# Designing a minibinder against a HEAT repeat protein

The target is a HEAT repeat domain-containing protein from Bacteroidota.

Target sequence: MSESKKNNRINNIIVALSSTEEKKIFTALKQLRKHGKKEAIIPLIDLLSSTQNEEIKDEIASLLFDLKDQSVVEELIKAIDNDKYNNEKATLISIFWQSSLDSSEHITTIVKQAIKGDYLVGIEVLSVIDNYDTTFQETEIEDLKFDLDEAIQTEETEKRDLLISIRSAMDALNLEF

Starting binder: FVRRQRFLLEQVRKLAEKVEDSLEEYEETGSIEALEKAEELIELIEGVLETMKKMIKKEKRKQ

Predicted starting complex, target first:
Amino acid sequence: MSESKKNNRINNIIVALSSTEEKKIFTALKQLRKHGKKEAIIPLIDLLSSTQNEEIKDEIASLLFDLKDQSVVEELIKAIDNDKYNNEKATLISIFWQSSLDSSEHITTIVKQAIKGDYLVGIEVLSVIDNYDTTFQETEIEDLKFDLDEAIQTEETEKRDLLISIRSAMDALNLEF
Amino acid sequence: FVRRQRFLLEQVRKLAEKVEDSLEEYEETGSIEALEKAEELIELIEGVLETMKKMIKKEKRKQ
């Protein structure tokens, strides 16, 4: 299939995600398992954010957790960093421990979500970073440790102990000097 | 894997201590706010346990 025909197919599938007919939405979601590309990531997250249908939400999450193409990581990180999706951040961050995708190049964005987000966002962040086994730049990790230490000093809720656990996980990371 | 479960379980343990503290406050004061805090903390525990359970299911599928 030519590149032009592939682009038309994915665009038609993406348009169907905005249908008022739930049956057309489920058909489009099924097609995305087979033909999905990074262009569908933001439309999927928009639908996840806007739909009132729990079966549609479950299918979108299932698609996102099954992602294998590393090229989608940048789109996911853009969504996580966008305040428009605050209610979905815990789910979006969890993609990086539920899928095979590697977010370690974006550790700064991920850790900062724990600092500014709610408790369960932080739980997903801890779950993601504890799984990192790549090598990190020392200055980046030291800057994040400083930010975490500052947040710990001012945090008065149950989130303080969670931030301490995240800070401890930073000590286990492999560093490049 | 087990280190991640231990980290999450430690959060559950610390939240449970805060639930106990809130219930003691209720016993001493009758404060409805203390009960509301205990309920909120229990809901956080449920969230952490759900994440732990998902991780266990995923690990079992590798078998």
């Amino acid at each position: 299939m030519s590149e032009s025909k592939k682009n038309n197919r994915i665009n038609n599938i993406i348009v169907a995600l905005s249908s008022t007919e739930e049956k057309k939405i489920f058909t489009a979601l099924k097609q995305l398992r087979k033909h999905g590309k990074k262009e569908a990531i933001i439309p999927l997250i928009d639908l996840l954010s806007s739909t009132q249908n729990e079966e549609i939400k479950d299918e979108i999450a299932s698609l996102l957790f099954d992602l294998k193409d590393q090229s989608v990581v940048e789109e996911l990180i853009k969504a996580i960093d966008n305040d428009k999706y605050n209610n979905e951040k815990a789910t979006l961050i969890s993609i990086f421990w539920q899928s095979s995708l590697d977010s370690s190049e974006h550790i700064t964005t991920i850790v900062k979500q724990a600092i500014k987000g709610d408790y369960l966002v932080g739980i997903e962040v801890l779950s993601v970073i504890d799984n990192y086994d790549t090598t990190f730049q020392e200055t980046e990790i030291e800057d994040l440790k400083f930010d975490l230490d500052e947040a710990i000093q001012t945090e008065e809720t149950e989130k303080r102990d969670l931030l301490i656990s995240i800070r401890s996980a930073m000590d286990a990371l492999n560093l490049e000097f | 894997f087990v280190r991640r479960q231990r980290f999450l379980l430690e959060q559950v343990r610390k939240l449970a201590e805060k639930v106990e503290d809130s219930l003691e406050e209720y016993e001493e004061t009758g404060s409805i706010e203390a009960l509301e805090k205990a309920e909120e903390l229990i809901e956080l525990i449920e969230g952490v346990l759900e994440t732990m359970k998902k991780m266990i299911k995923k690990e079992k599928r590798k078998q």

All structures and binding effects here are model predictions, so experiments might show something different.

1. Is the starting binder improved by L8->I/L15->T? It appears not; predicted binding worsens sharply. In the parent, meaning the best design so far, these helix 1 leucines rest against the target, L8 on I123 and L15 on Y119 and E158. The mutant cannot be placed reliably on the target. Both replacements branch near the backbone, which suits a helix less well, and threonine is also smaller and polar, but either could be responsible.

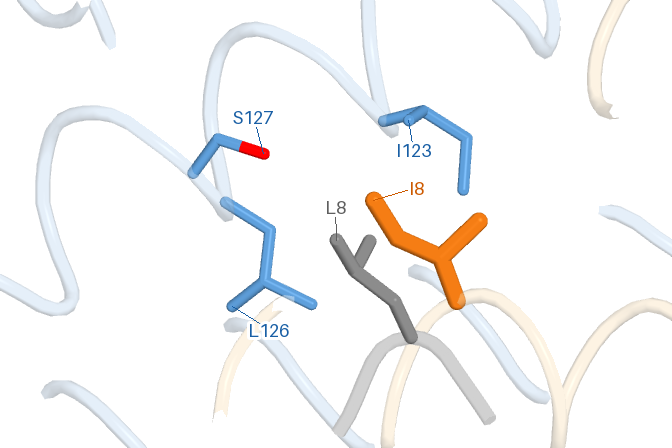
L8->I is shown by target I123, L126 and S127, with the old side chain gray, the new one orange and target residues blue. Here and below, any dashes link polar atoms that lie close in one sampled model; some don't hold up in repeat predictions, and the text doesn't count them.

2. Does L15->A alone leave binding intact? No, it is predicted to impair binding severely. Alanine keeps neither of leucine's contacts with target Y119 and E158. Elsewhere, binder K14 stops packing against target D161, and binder M55 leaves target S127. Since alanine favors helices, the likely cause is missing hydrophobic bulk at the interface.

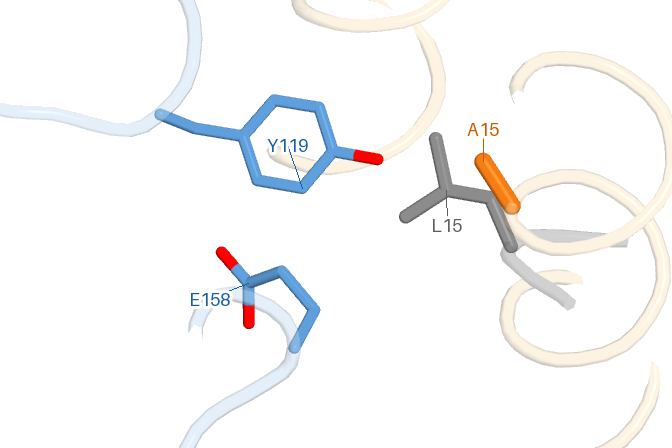
L15->A is shown beside target Y119 and E158.

3. Does K14->A/L44->V make this a weaker binder? Yes, weaker in the prediction. A14 gives up lysine's salt bridge and packing with target D161. On helix 2, the shorter V44 still reaches target Y119 but no longer E158, and binder M55 again loses target S127. Each mutation removes a contact, so the cost cannot be assigned to just one.

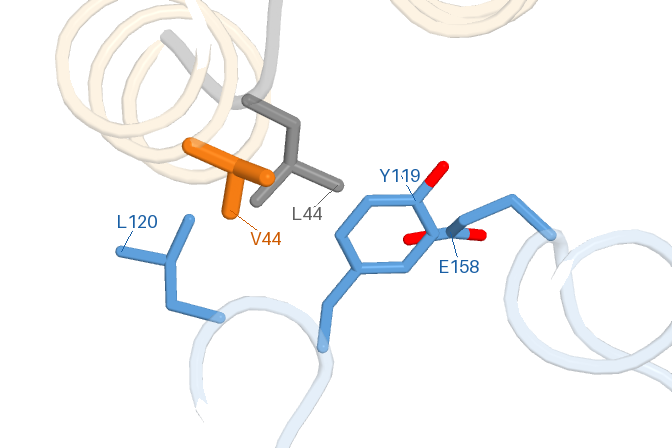
L44->V is shown with target Y119, L120 and E158.

4. Is the binder improved by L8->R? It appears not; modelled binding is far worse. Arginine trades leucine's packing against target I123 for a hydrogen bond to target S127. Binder K58 gains a hydrogen bond to the backbone of target W97, but binder K14, L44 and M55 all lose some packing. The new polar contacts seem a poor substitute for a nonpolar side chain covering I123.

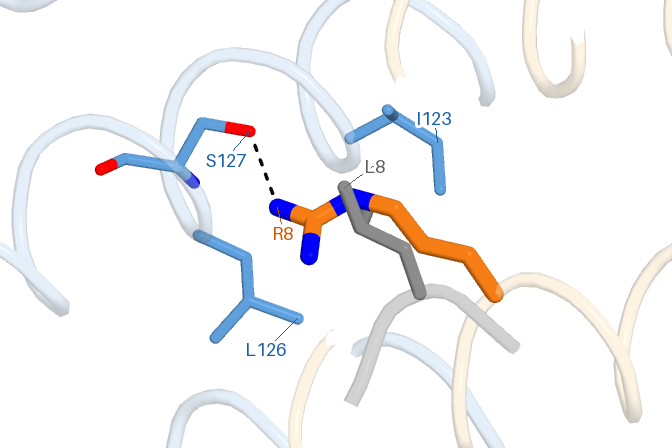
L8->R is shown near target I123, L126 and S127.

5. Does Q11->W/M55->V leave binding intact? No, computed binding suffers greatly. The parent's Q11, in helix 1, hydrogen bonds to target Y119 and S165 and to the backbone of D161 and L162, while lying against L162. Binder M55 covers target W97 and S127. No dependable bound structure emerges for the mutant. Tryptophan may crowd its site and valine may fall short, but this step does not separate them.

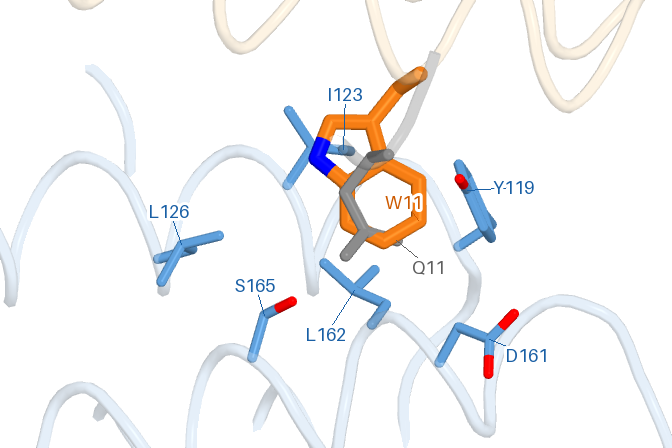
Q11->W is shown among target Y119, D161, L162 and S165.

6. Does Q11->Y alone weaken the binder? Yes, it is predicted to be far weaker. Glutamine's hydrogen-bond network again gives way to an uncertain binding arrangement, this time with binder M55 retained. There are no trustworthy new contacts to examine, but a reasonable inference is that the space by target Y119 and L162 cannot take a large aromatic ring.

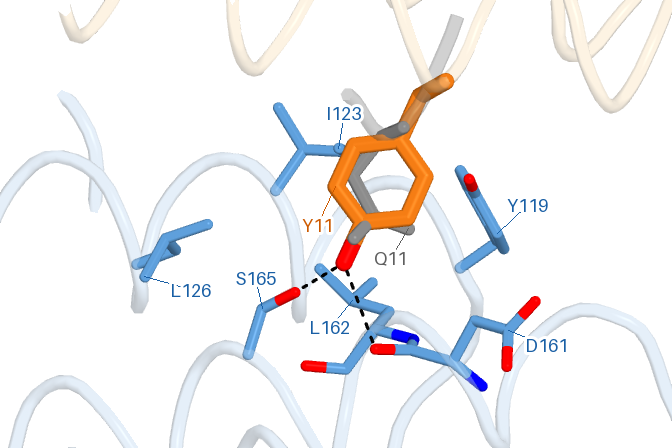
Q11->Y is shown among target Y119, D161, L162 and S165.

7. Is the binder improved by R4->K? It appears not; predicted binding hardly changes, and the parent keeps R4. Near the start of helix 1, arginine lies against target D130 and N131 and hydrogen bonds to N131. Lysine preserves that bond and the D130 contact, and adds packing and a backbone hydrogen bond with target S127. Either long, positive side chain seems to suit this polar patch.

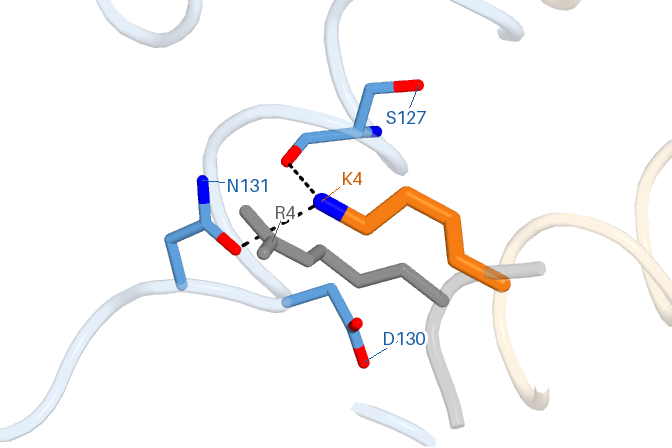
R4->K is shown with target S127, D130 and N131.

8. Does K54->I/K58->E leave binding intact? No, the model has it badly impaired. Late in helix 2, K54 leans on target W97, while K58 touches target Q98 and hydrogen bonds to its backbone. I54 only grazes target F65 and Q98, and E58 ends up near the negative target D66. Binder K14, T51 and M55 also lose packing. Repulsion and lost contact may both contribute.

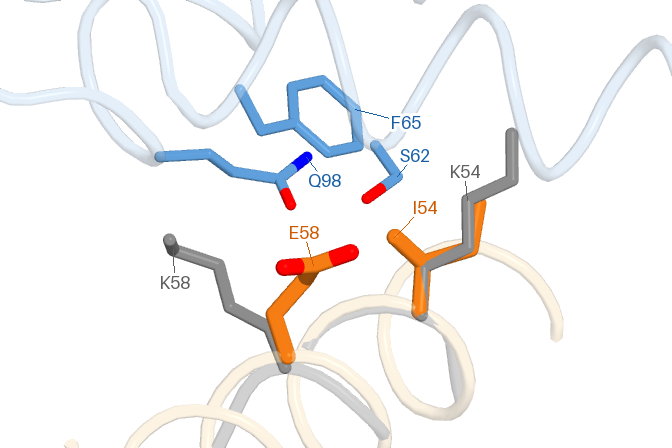
K54->I/K58->E is shown by target S62, F65 and Q98, with the old binder laid onto the new pose.

9. Does R3->I make this a weaker binder? No, predicted binding is about the same, and R3 stays. Arginine forms a salt bridge with target D130, whereas isoleucine finds no lasting partner. The bridge apparently adds little, as often happens at an interface's edge, where water competes for charged groups.

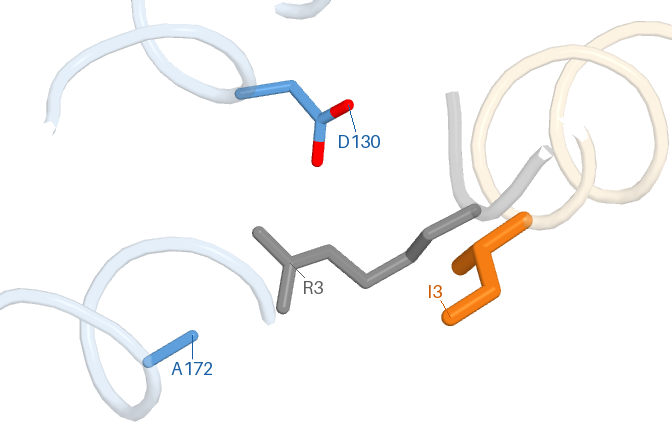
R3->I is shown with target D130 and A172.

10. Is the binder improved by K37->E/M55->Y? It appears not; computed binding worsens. Reversing the charge at 37, in helix 2, removes a salt bridge to target E158. Further along that helix, Y55 keeps methionine's contact with target W97 but not S127, and binder K14 no longer packs against target D161. Either mutation could account for the decline.

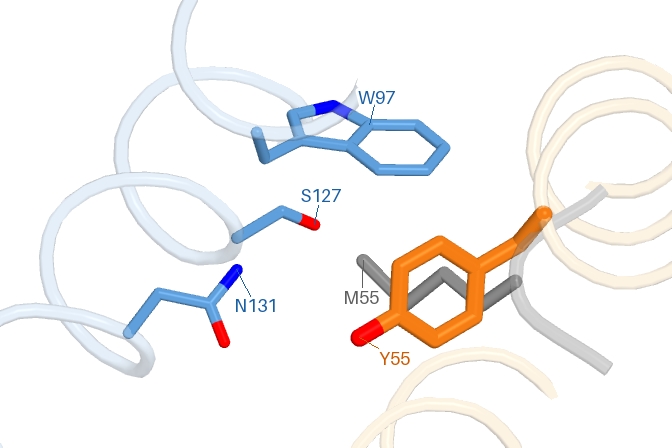
M55->Y is shown near target W97, S127 and N131.

11. Does K18->Y leave binding intact? Yes, and it is predicted to improve it, so this mutant becomes the parent. In helix 1, lysine simply rested against target E158. Tyrosine does so too and adds a hydrogen bond to target D161. Its ring probably supplies a broad packing surface while holding the hydroxyl within reach of the aspartate. The gain comes even though binder K58 loses its hydrogen bond to the backbone of target Q98.

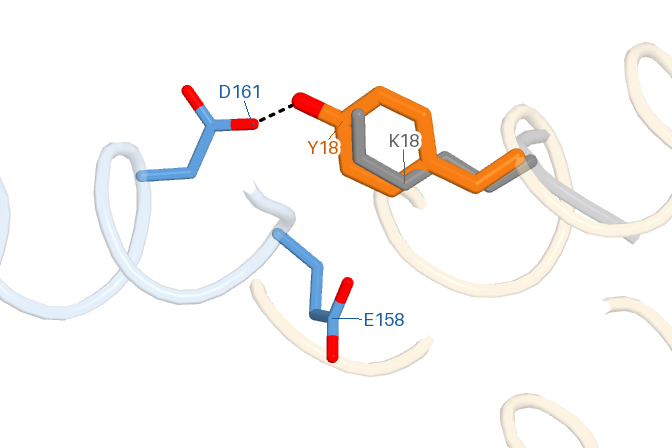
K18->Y is shown beside target E158 and D161.

12. Does R3->D make the new parent a weaker binder? Yes, weaker according to the model. Aspartate loses the salt bridge to target D130. Binder Q11 also loses its bonds to the backbone of target D161 and L162, although binder K58 regains its bond to target Q98. Isoleucine was tolerated here, so the missing bridge is an unlikely explanation alone. More plausibly, negative charge is unwelcome near this acidic surface, even without direct contact.

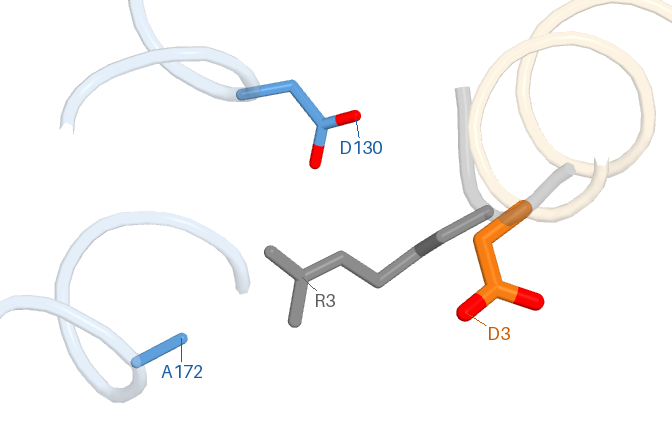
R3->D is shown with target D130 and A172.

13. Is the binder improved by K57->E? It appears not; the prediction is essentially unchanged, and K57 is kept. Neither side chain at this helix 2 position makes steady contact with the target, which probably explains why a charge reversal is tolerated.

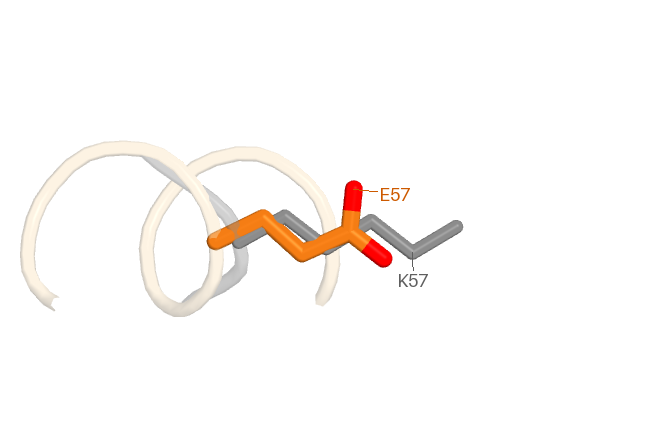
K57->E is shown with no target residue close enough to draw.

14. Does Y18->G leave binding intact? No, it impairs predicted binding. Glycine gives up both the packing against target E158 and the hydrogen bond to target D161. Binder F7 also loses target D130, and binder Q11 loses its bonds to the target backbone. This supports the value of tyrosine, though glycine may also loosen helix 1.

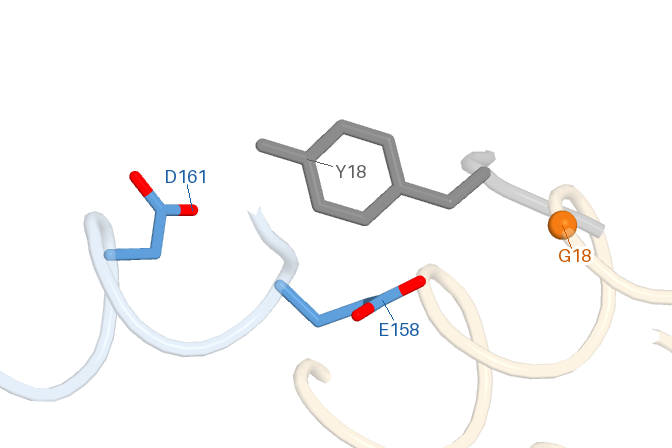
Y18->G is shown beside target E158 and D161.

15. Does Q11->L/K62->S make this a weaker binder? No, a stronger one is predicted, and both mutations join Y18 in the parent. L11 abandons glutamine's hydrogen bonds and its contact with target I123, and sits against target D161 and L162. Binder position 62 has no stable target contact before or after, so L11 is the likelier contributor, although it is not tested alone. Leucine may fit where aromatic rings do not, while avoiding the cost of stripping water from an amide.

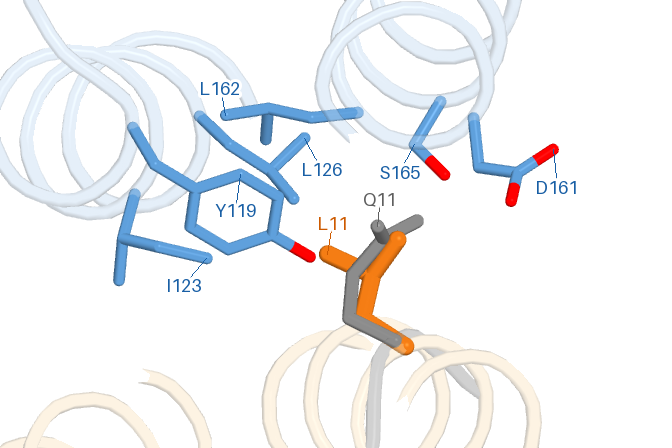
Q11->L is shown among target Y119, I123, D161, L162 and S165.

16. Is this parent improved by K54->F? It appears not; modelled binding worsens. By now K54 only brushes target W97 and Q98, and phenylalanine only brushes W97, gaining no substantial packing between the rings. These faint contacts do not explain the decline.

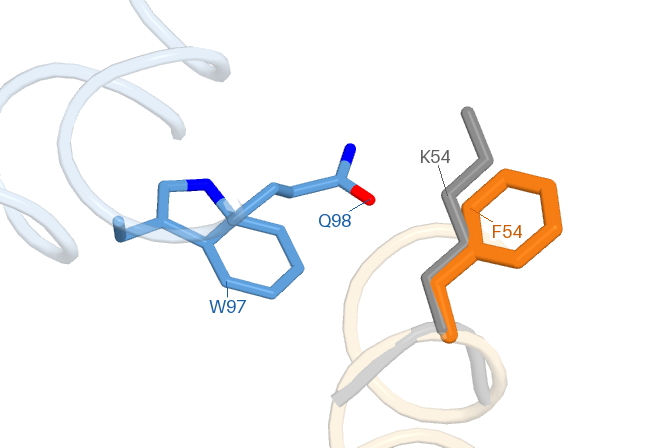
K54->F is shown near target W97 and Q98.

17. Does T51->W leave binding intact? No, a large loss is predicted. From helix 2, threonine packs against target I123 and hydrogen bonds to target E124, serving a nonpolar and a charged neighbor with one small side chain. The mutant has no reliable placement on the target. Tryptophan lacks the hydroxyl and is probably too bulky for this site.

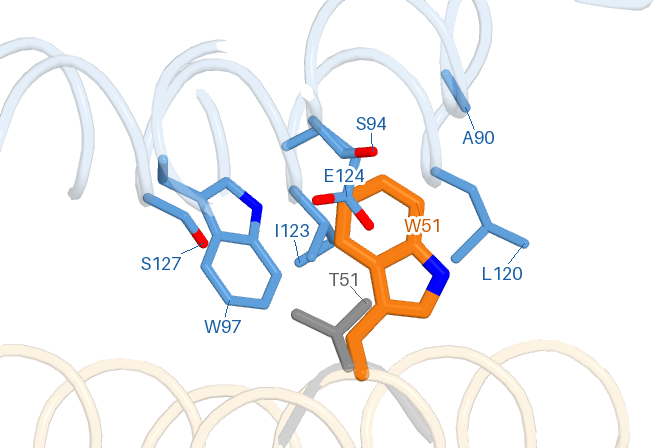
T51->W is shown by target W97, I123, E124 and S127, with the mutant laid onto the parent's pose.

The best design is the one from step 15, carrying Q11->L/K18->Y/K62->S. It is predicted to bind far better than the starting binder, with a confidently modelled interface.

Final binder: FVRRQRFLLELVRKLAEYVEDSLEEYEETGSIEALEKAEELIELIEGVLETMKKMIKKEKRSQ

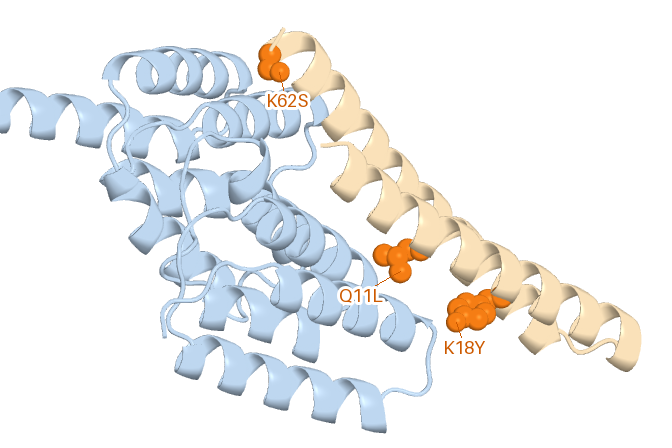
The final complex is shown with the target pale blue, the binder pale orange and the side chains from Q11->L/K18->Y/K62->S as orange spheres.

Against this target, the predictions favor two helices presenting a center of moderately sized nonpolar side chains. Binder L8 on target I123 and binder L15 on target Y119 and E158 have the clearest support. Binder L11 against target D161 and L162 probably helps, and binder L41, L44 and V48 extend the packing. The small, hydroxyl-bearing T51 suits target I123 and E124.

Around that center, they favor tyrosine at binder position 18, packing against target E158 and hydrogen bonding to D161. Binder K14 and K37 face the same acidic pair, while binder M55 and K58 cover the region around target W97. These are worth retaining, though each was changed only alongside another mutation. Binder position 4 accepts arginine or lysine, 54 does better with lysine than phenylalanine, and 3 and 57 allow some latitude.

In the binder, the predictions argue against large aromatics at 11 or 51, arginine at 8, trimming the side chain at 15 or 18, and negative charge at 3 and possibly at 37 and 58.